Scientist: The target is a YkgJ family cysteine cluster protein from a Candidatus Bathyarchaeota archaeon.

Target sequence: MGSFTLTGFKFFYPENIKWTCKRCSNCCRDMEVRSRHILLLPGEASRIAKISNMPKNKFSRKSEEGLYRYEILKVEGNCLFLMGHRCSIYDHRPLVCQFYPFTLESNGEALIISLGDPDCPGIGSGPKLMGGYFKVLASAALRFLRD

Starting minibinder: NRALTRAELNRLLAAGEPVPAEAIAEVFMPAGRSQEEVADAVVEVLENNPGIEADTLRELADRYEARLARDGEETPLGRPIVNNLRLRARRAEQ

Computed backbone of the complex, before any changes:
């Protein structure tokens, strides 16, 4: 694994991963081998309510997992905002969707970026993801890690 | 008329000087720079300058996205950078 330090946080990330989005919409739906859970921070839920013109309880349910407070509802295993093969709120995607197919977890001493969905069809295709790719993702996440 | 260096940009932003989004964009996407150099520049500027105005961040995101699309080069950093800028713009409005 590679590593970097950003604003006092140590991050580890997977090396030698090729990935590009194939626009398959697997990040927005349950699959036979796993359920997708799109968790929202309070600010994310508020933003989505504004841009969708919907109250939070029409697109999400409460979920108490760490810093997350909501989970987007599904229709027949699909994210509510999946329209055909496109996300209708793409420009406002939650952080967990921006990280897909990767996840971010803490082990108490460092932050670990891992390949959370190795079955994403984009894995193995496209350019090799270098440390800079993960550093930009980590920078986006730090907004919520530095209290 | 030359592009700002990263150091010059950081000094201007830290001093509270107005810096147009176009000038910041030239630091983020300089000719001949590797993807790693671009990532370092973007992350350094954003992490060191939390006070960049929301309108500036949104314009920067739009310029970056348009430049990437226009130049026809598909890089893995493009979407994460645009997403990061837009996230920060939304936070700055609060």

Colleague: All the structures and binding changes here come from computer prediction, not from lab measurement.

Scientist: The first candidate changes the binder's E to Q at position 36 and R to M at position 79. What do those residues touch?

Colleague: E36 rests against the target's M130 and hydrogen-bonds to the G132 backbone, while R79 lies against the target's Y90. The pair is predicted to weaken binding greatly, leaving no reliable placement for the binder. Both substitutions remove a charge, but their effects can't be separated.

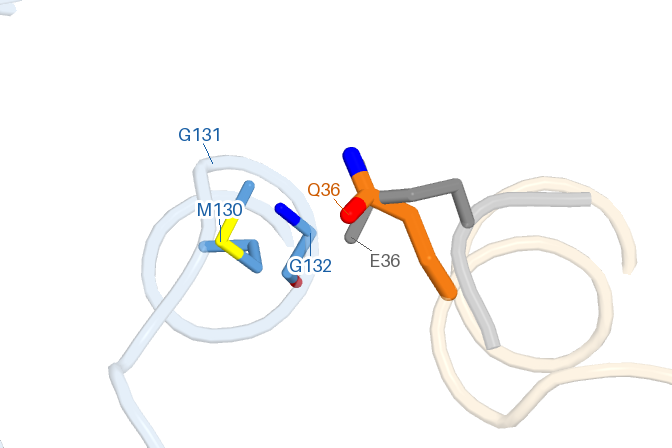
E to Q at position 36 near the target's M130, G131 and G132, with the old side chain gray, the new one orange and target residues blue. The close-ups each come from a single predicted structure, whose polar contacts are dashed; a bond that most other predictions lack is treated as absent in the text.

Scientist: What about N to D at position 83, where the binder's helix 5 meets the target's Q98?

Colleague: The modelled interface deteriorates. D83 forms a salt bridge with the target's R93 but gives up Q98. The new pairing may not repay the cost of stripping water from a charged group.

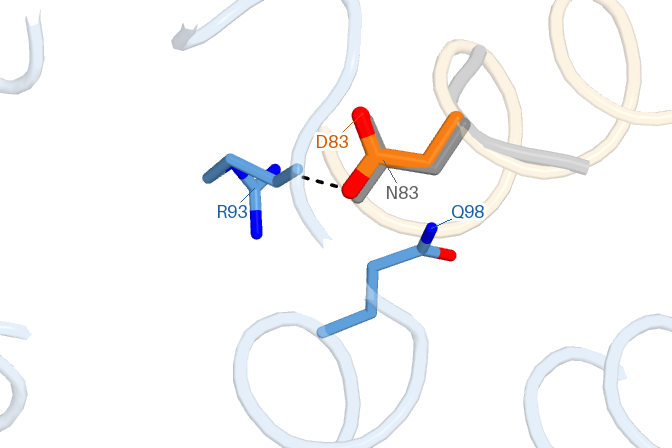
N to D at position 83, with the target's R93 and Q98.

Scientist: Suppose D to S at position 40 comes with R to Q at position 79. D40 forms a salt bridge with the target's K135, and R79 contacts its Y90.

Colleague: That is predicted to weaken binding severely, and the docking becomes uncertain. Serine can't replace the charge facing K135, though the substitution at 79 could matter just as much.

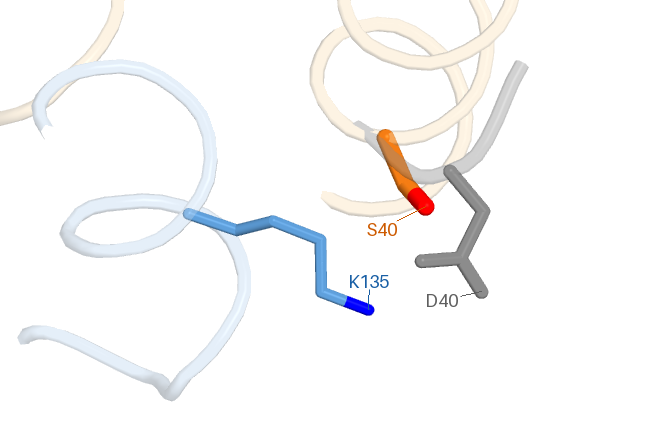
D to S at position 40, overlaid on the working design's pose beside the target's K135.

Scientist: And N to D at position 84? The asparagine hydrogen-bonds to the target's S139 and V136 backbone, and touches A140.

Colleague: The modelled interface deteriorates sharply, with no dependable arrangement. Aspartate has nearly the same shape, but it probably suffers from being charged and unable to donate a hydrogen bond to a backbone carbonyl.

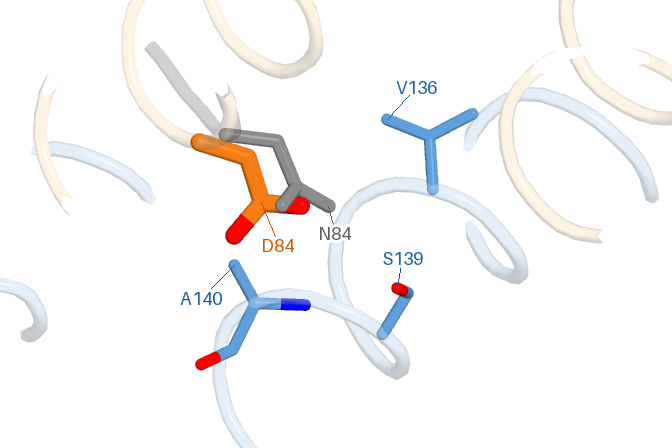
N to D at position 84, overlaid on the working design's pose with the target's V136, S139 and A140.

Scientist: Take E to K at position 74 with R to N at position 91. The loop residue E74 only grazes the target's T20, and R91 lies against the like-charged R143 of the target.

Colleague: Predicted binding is far weaker, and the binder finds no clear position. Removing an apparent repulsion isn't enough here. Losing arginine's packing or reversing the loop's charge could be responsible.

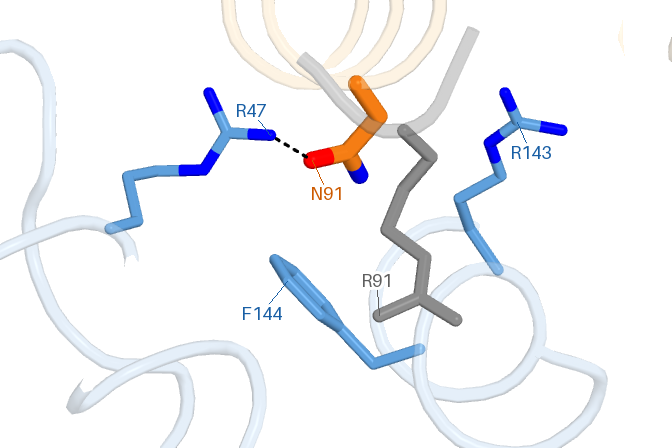
R to N at position 91, with the target's R47, R143 and F144.

Scientist: How does N to E at position 83 fare, in place of the asparagine against the target's Q98?

Colleague: The modelled interface deteriorates greatly. Glutamate pairs with the target's R93, as aspartate does, and likewise loses Q98. Its longer side chain may fit less well, and the salt bridge evidently doesn't compensate.

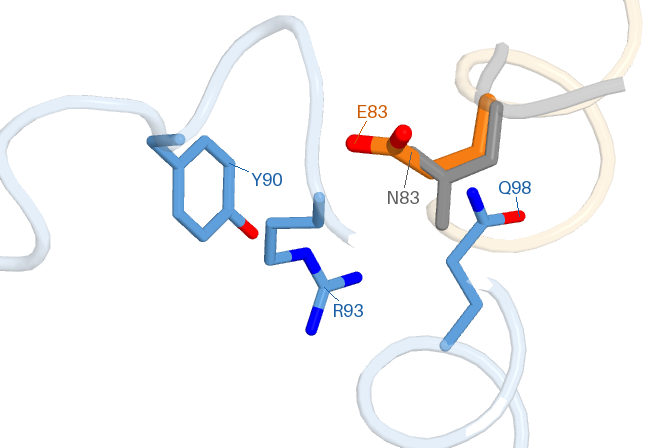
N to E at position 83, with the target's Y90, R93 and Q98.

Scientist: What happens with E to L at position 93? The binder's E93, late in helix 5, has no consistent contact with the target.

Colleague: It is predicted to weaken binding a great deal, and no trustworthy complex emerges. Direct contacts don't explain that. The negative charge might offset nearby arginines on the binder or the target.

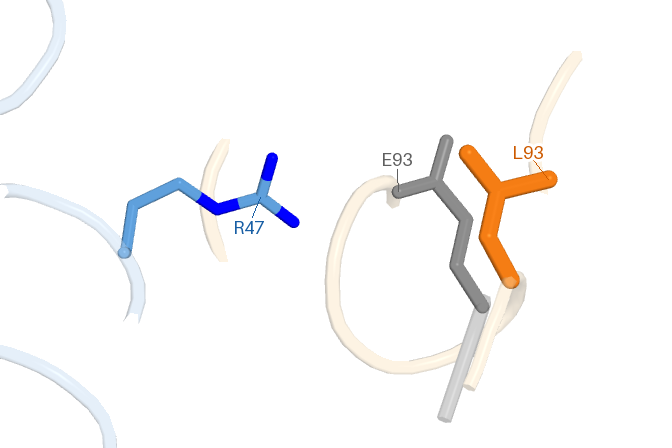
E to L at position 93, overlaid on the working design's pose near the target's R47.

Scientist: Consider V to I at position 43. This helix 3 valine nestles among the target's L6, K135, V136 and S139.

Colleague: The modelled interface deteriorates markedly. Isoleucine touches the same residues, and elsewhere the binder's R91 loses its close approach to the target's R143. The contacts offer no clear cause, but the site may lack room for another carbon.

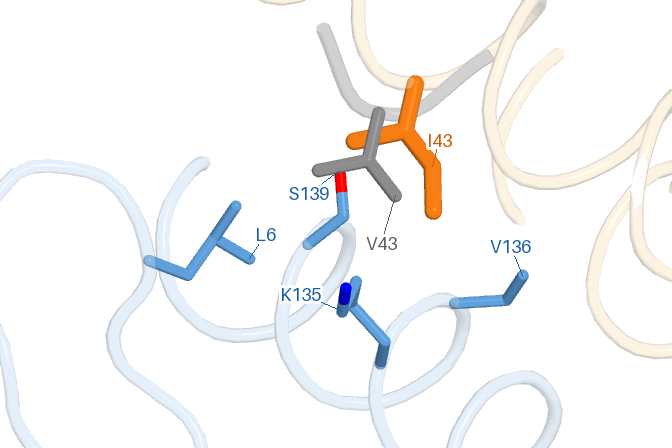
V to I at position 43, among the target's L6, K135, V136 and S139.

Scientist: What of P to E at position 76, where the proline sits against the target's P127, L129 and Y133?

Colleague: Binding is predicted to weaken drastically, with the binder's location left in doubt. A flexible, charged side chain probably makes a poor replacement for a compact ring on this largely nonpolar patch.

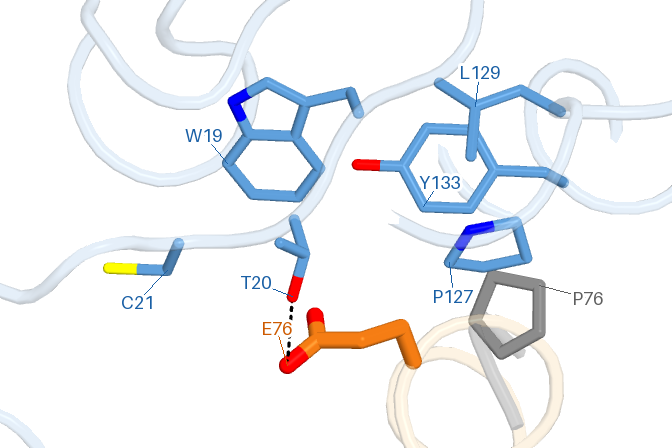
P to E at position 76, with the target's W19, T20, C21, P127, L129 and Y133.

Scientist: Back at the valine surrounded by the target's L6, K135, V136 and S139, what does V to L at position 43 do?

Colleague: The modelled interface deteriorates badly, and no convincing fit remains. Both leucine and isoleucine are hydrophobic but larger than valine, which suggests a tight size limit.

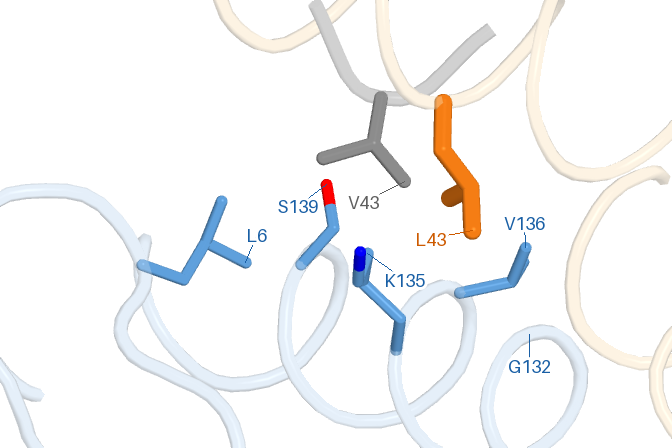
V to L at position 43, overlaid on the working design's pose with the target's L6, G132, K135, V136 and S139.

Scientist: And E to D at position 47? The binder's E47 touches the target's T7 and hydrogen-bonds to its S139.

Colleague: That is predicted to weaken binding substantially, leaving the complex poorly defined. The charge is unchanged, so reach is the likely issue: aspartate is a carbon shorter.

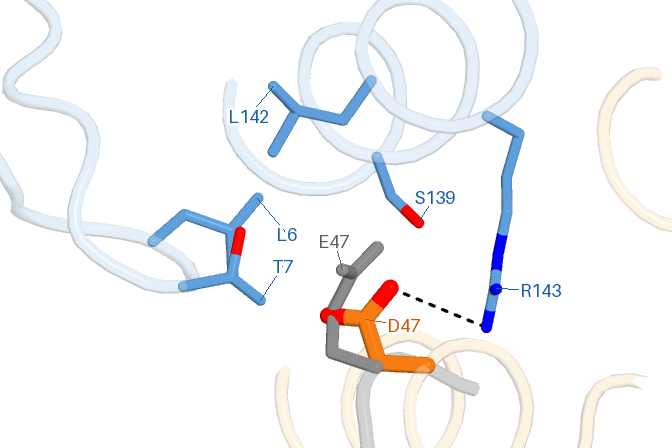
E to D at position 47, with the target's L6, T7, S139, L142 and R143.

Scientist: Another candidate pairs E to L at position 74 with P to M at position 76. E74 brushes the target's T20, while P76 covers its P127, L129 and Y133.

Colleague: The modelled interface deteriorates steeply, without a credible docking. Proline's rigidity may matter beyond its nonpolar character, but the loop's lost charge could also be the cause.

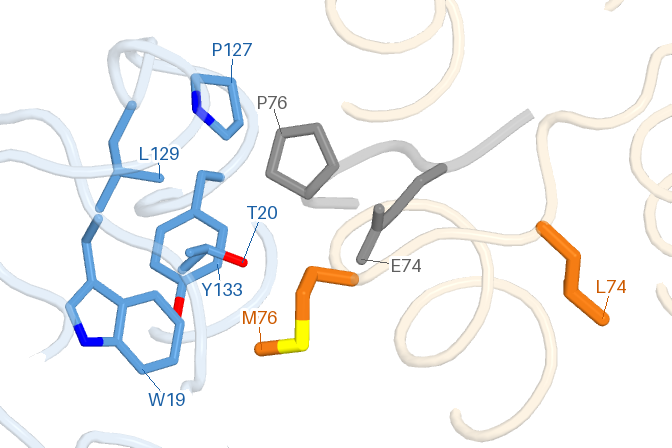
P to M at position 76 and E to L at position 74, with the target's W19, T20, P127, L129 and Y133.

Scientist: What about E to Q at position 36 with N to L at position 84? On the target, E36 meets M130 and G132, and N84 meets V136, S139 and A140.

Colleague: Together they are predicted to weaken binding greatly. Q36 keeps the G132 hydrogen bond but loses M130, and L84 touches the same neighbors without hydrogen bonding. The binder's E74 gains a salt bridge to the target's R23, and P76 reaches W19, but I81 loses the target's V136 and R88 its bond to S139. The interface seems to shift, and neither substitution can be blamed individually.

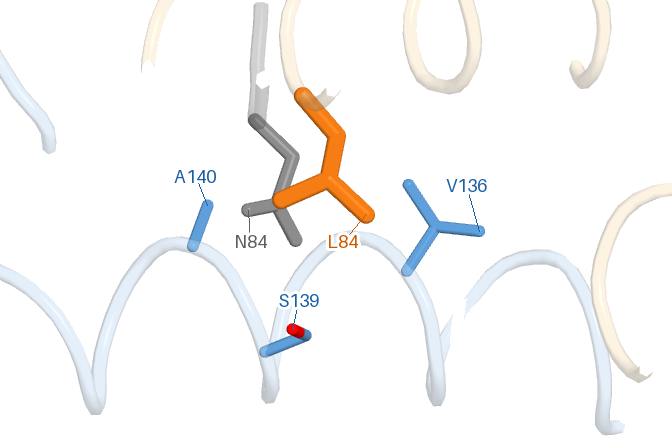
N to L at position 84, with the target's V136, S139 and A140.

Scientist: Suppose the binder's E93, with no regular partner on the target, gets E to K at position 93.

Colleague: The modelled interface deteriorates heavily, and the binding geometry is unresolved. Again the contacts don't explain it. Lysine and leucine both remove the negative charge, consistent with a longer-range electrostatic role.

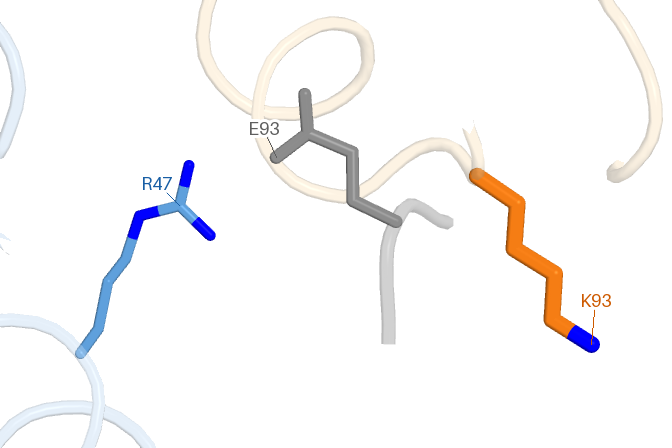
E to K at position 93, near the target's R47.

Scientist: How about N to T at position 83, the residue touching the target's Q98?

Colleague: Predicted binding weakens greatly, with no settled placement. Threonine branches close to the backbone, which may suit this helix and its contact poorly.

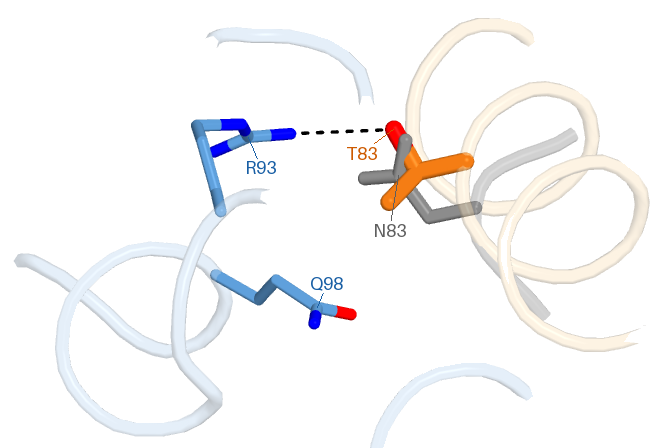
N to T at position 83, with the target's R93 and Q98.

Scientist: And N to F at position 84, replacing the amide beside the target's V136, S139 and A140?

Colleague: The modelled interface deteriorates severely, and the binder can't be placed with confidence. The ring is probably too bulky so close to the target's helix, and it offers none of asparagine's hydrogen bonds.

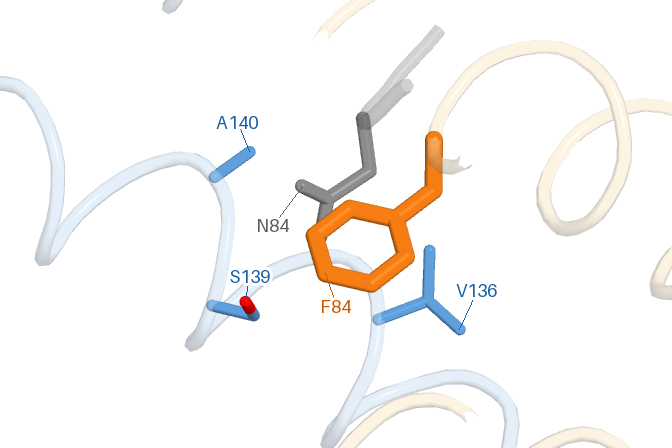
N to F at position 84, with the target's V136, S139 and A140.

Scientist: What about P to L at position 80 with N to D at position 83? P80 lies against the target's Y133, V136 and L137, and N83 against its Q98.

Colleague: This is predicted to strengthen binding greatly, and it replaces the starting sequence as the working design. L80 keeps the same partners, while D83 forms a salt bridge with the target's R93 and both touches and hydrogen-bonds to Y90. The binder's P76 gains W19 and T20. Its I81 loses V136, and N84 trades its hydrogen bonds for packing against V136.

Scientist: Can the two substitutions be separated?

Colleague: Partly. D83 alone is unfavorable in the predictions, so adding leucine makes the difference, though there is no candidate with leucine alone. It may fill the hydrophobic patch better and, by restoring a backbone hydrogen bond donor, let helix 5 settle in a way that suits D83.

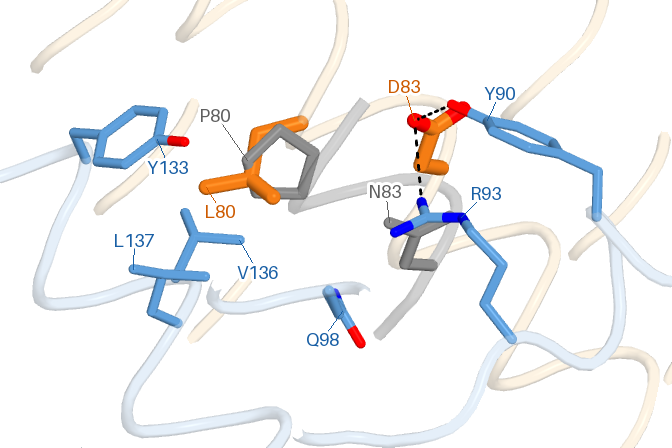
P to L at position 80 and N to D at position 83, with the target's Y90, R93, Q98, Y133, V136 and L137.

Scientist: On that working design, what does F to L at position 28 do? F28 is in helix 2 and has no lasting contact with the target.

Colleague: The modelled interface improves, so this substitution is kept too. L28 makes no consistent target contact either. The binder's L87 shifts from the target's H92 and Q98 to F144, and R90 gains a hydrogen bond to the target's D91 backbone. D83 loses its packing against Y90 but keeps the hydrogen bond. The effect is presumably indirect, perhaps through how the binder's helices sit together.

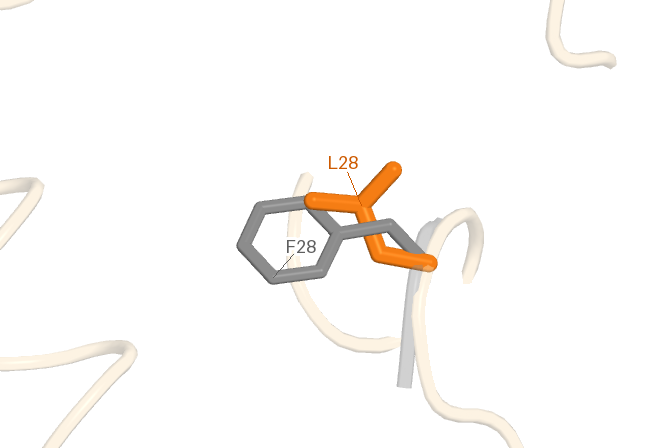
F to L at position 28, with no target residue close enough to show.

Scientist: Which design comes out best overall?

Colleague: The one carrying L28, L80 and D83. It is predicted to bind far more strongly than the start, with a confidently modelled interface.

Final sequence: NRALTRAELNRLLAAGEPVPAEAIAEVLMPAGRSQEEVADAVVEVLENNPGIEADTLRELADRYEARLARDGEETPLGRLIVDNLRLRARRAEQ

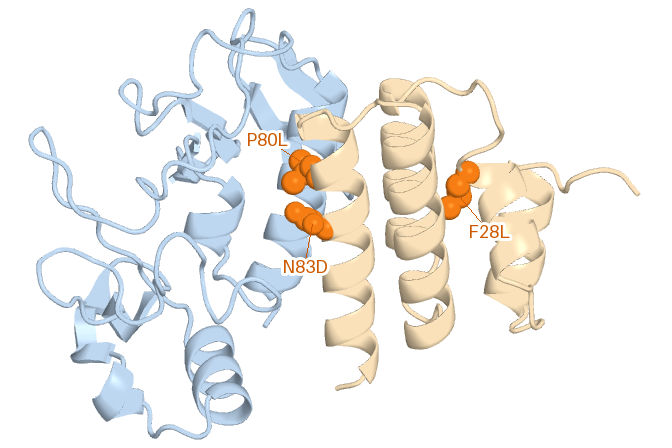
The final complex, with the target pale blue, the binder pale orange and the side chains that differ from the start as orange spheres.

Scientist: So what does this target want from a binder?

Colleague: The predictions favor helices 3 and 5 of the binder gripping the target's helix around Y133 and V136. The nonpolar core has a small valine at 43, proline at 76, and leucines at 77, 80 and 87. Around it, the binder's E36 bonds to the G132 backbone, D40 pairs with K135, and E47 reaches S139 and R143. Further along, R90 bonds to the target's D91 backbone and R91 pairs with D147. Aspartate at 83, facing the target's Y90 and R93, is favored only in company with L80. Away from direct contact, leucine is preferred at 28 and glutamate at 93.

The predictions disfavor enlarging V43, shortening E47, putting a charge at 76, replacing N84 with an acid or an aromatic ring, and placing glutamate or threonine at 83. The evidence for keeping E36, D40, E74, R79 and R91 is less certain, since each changes only alongside another residue.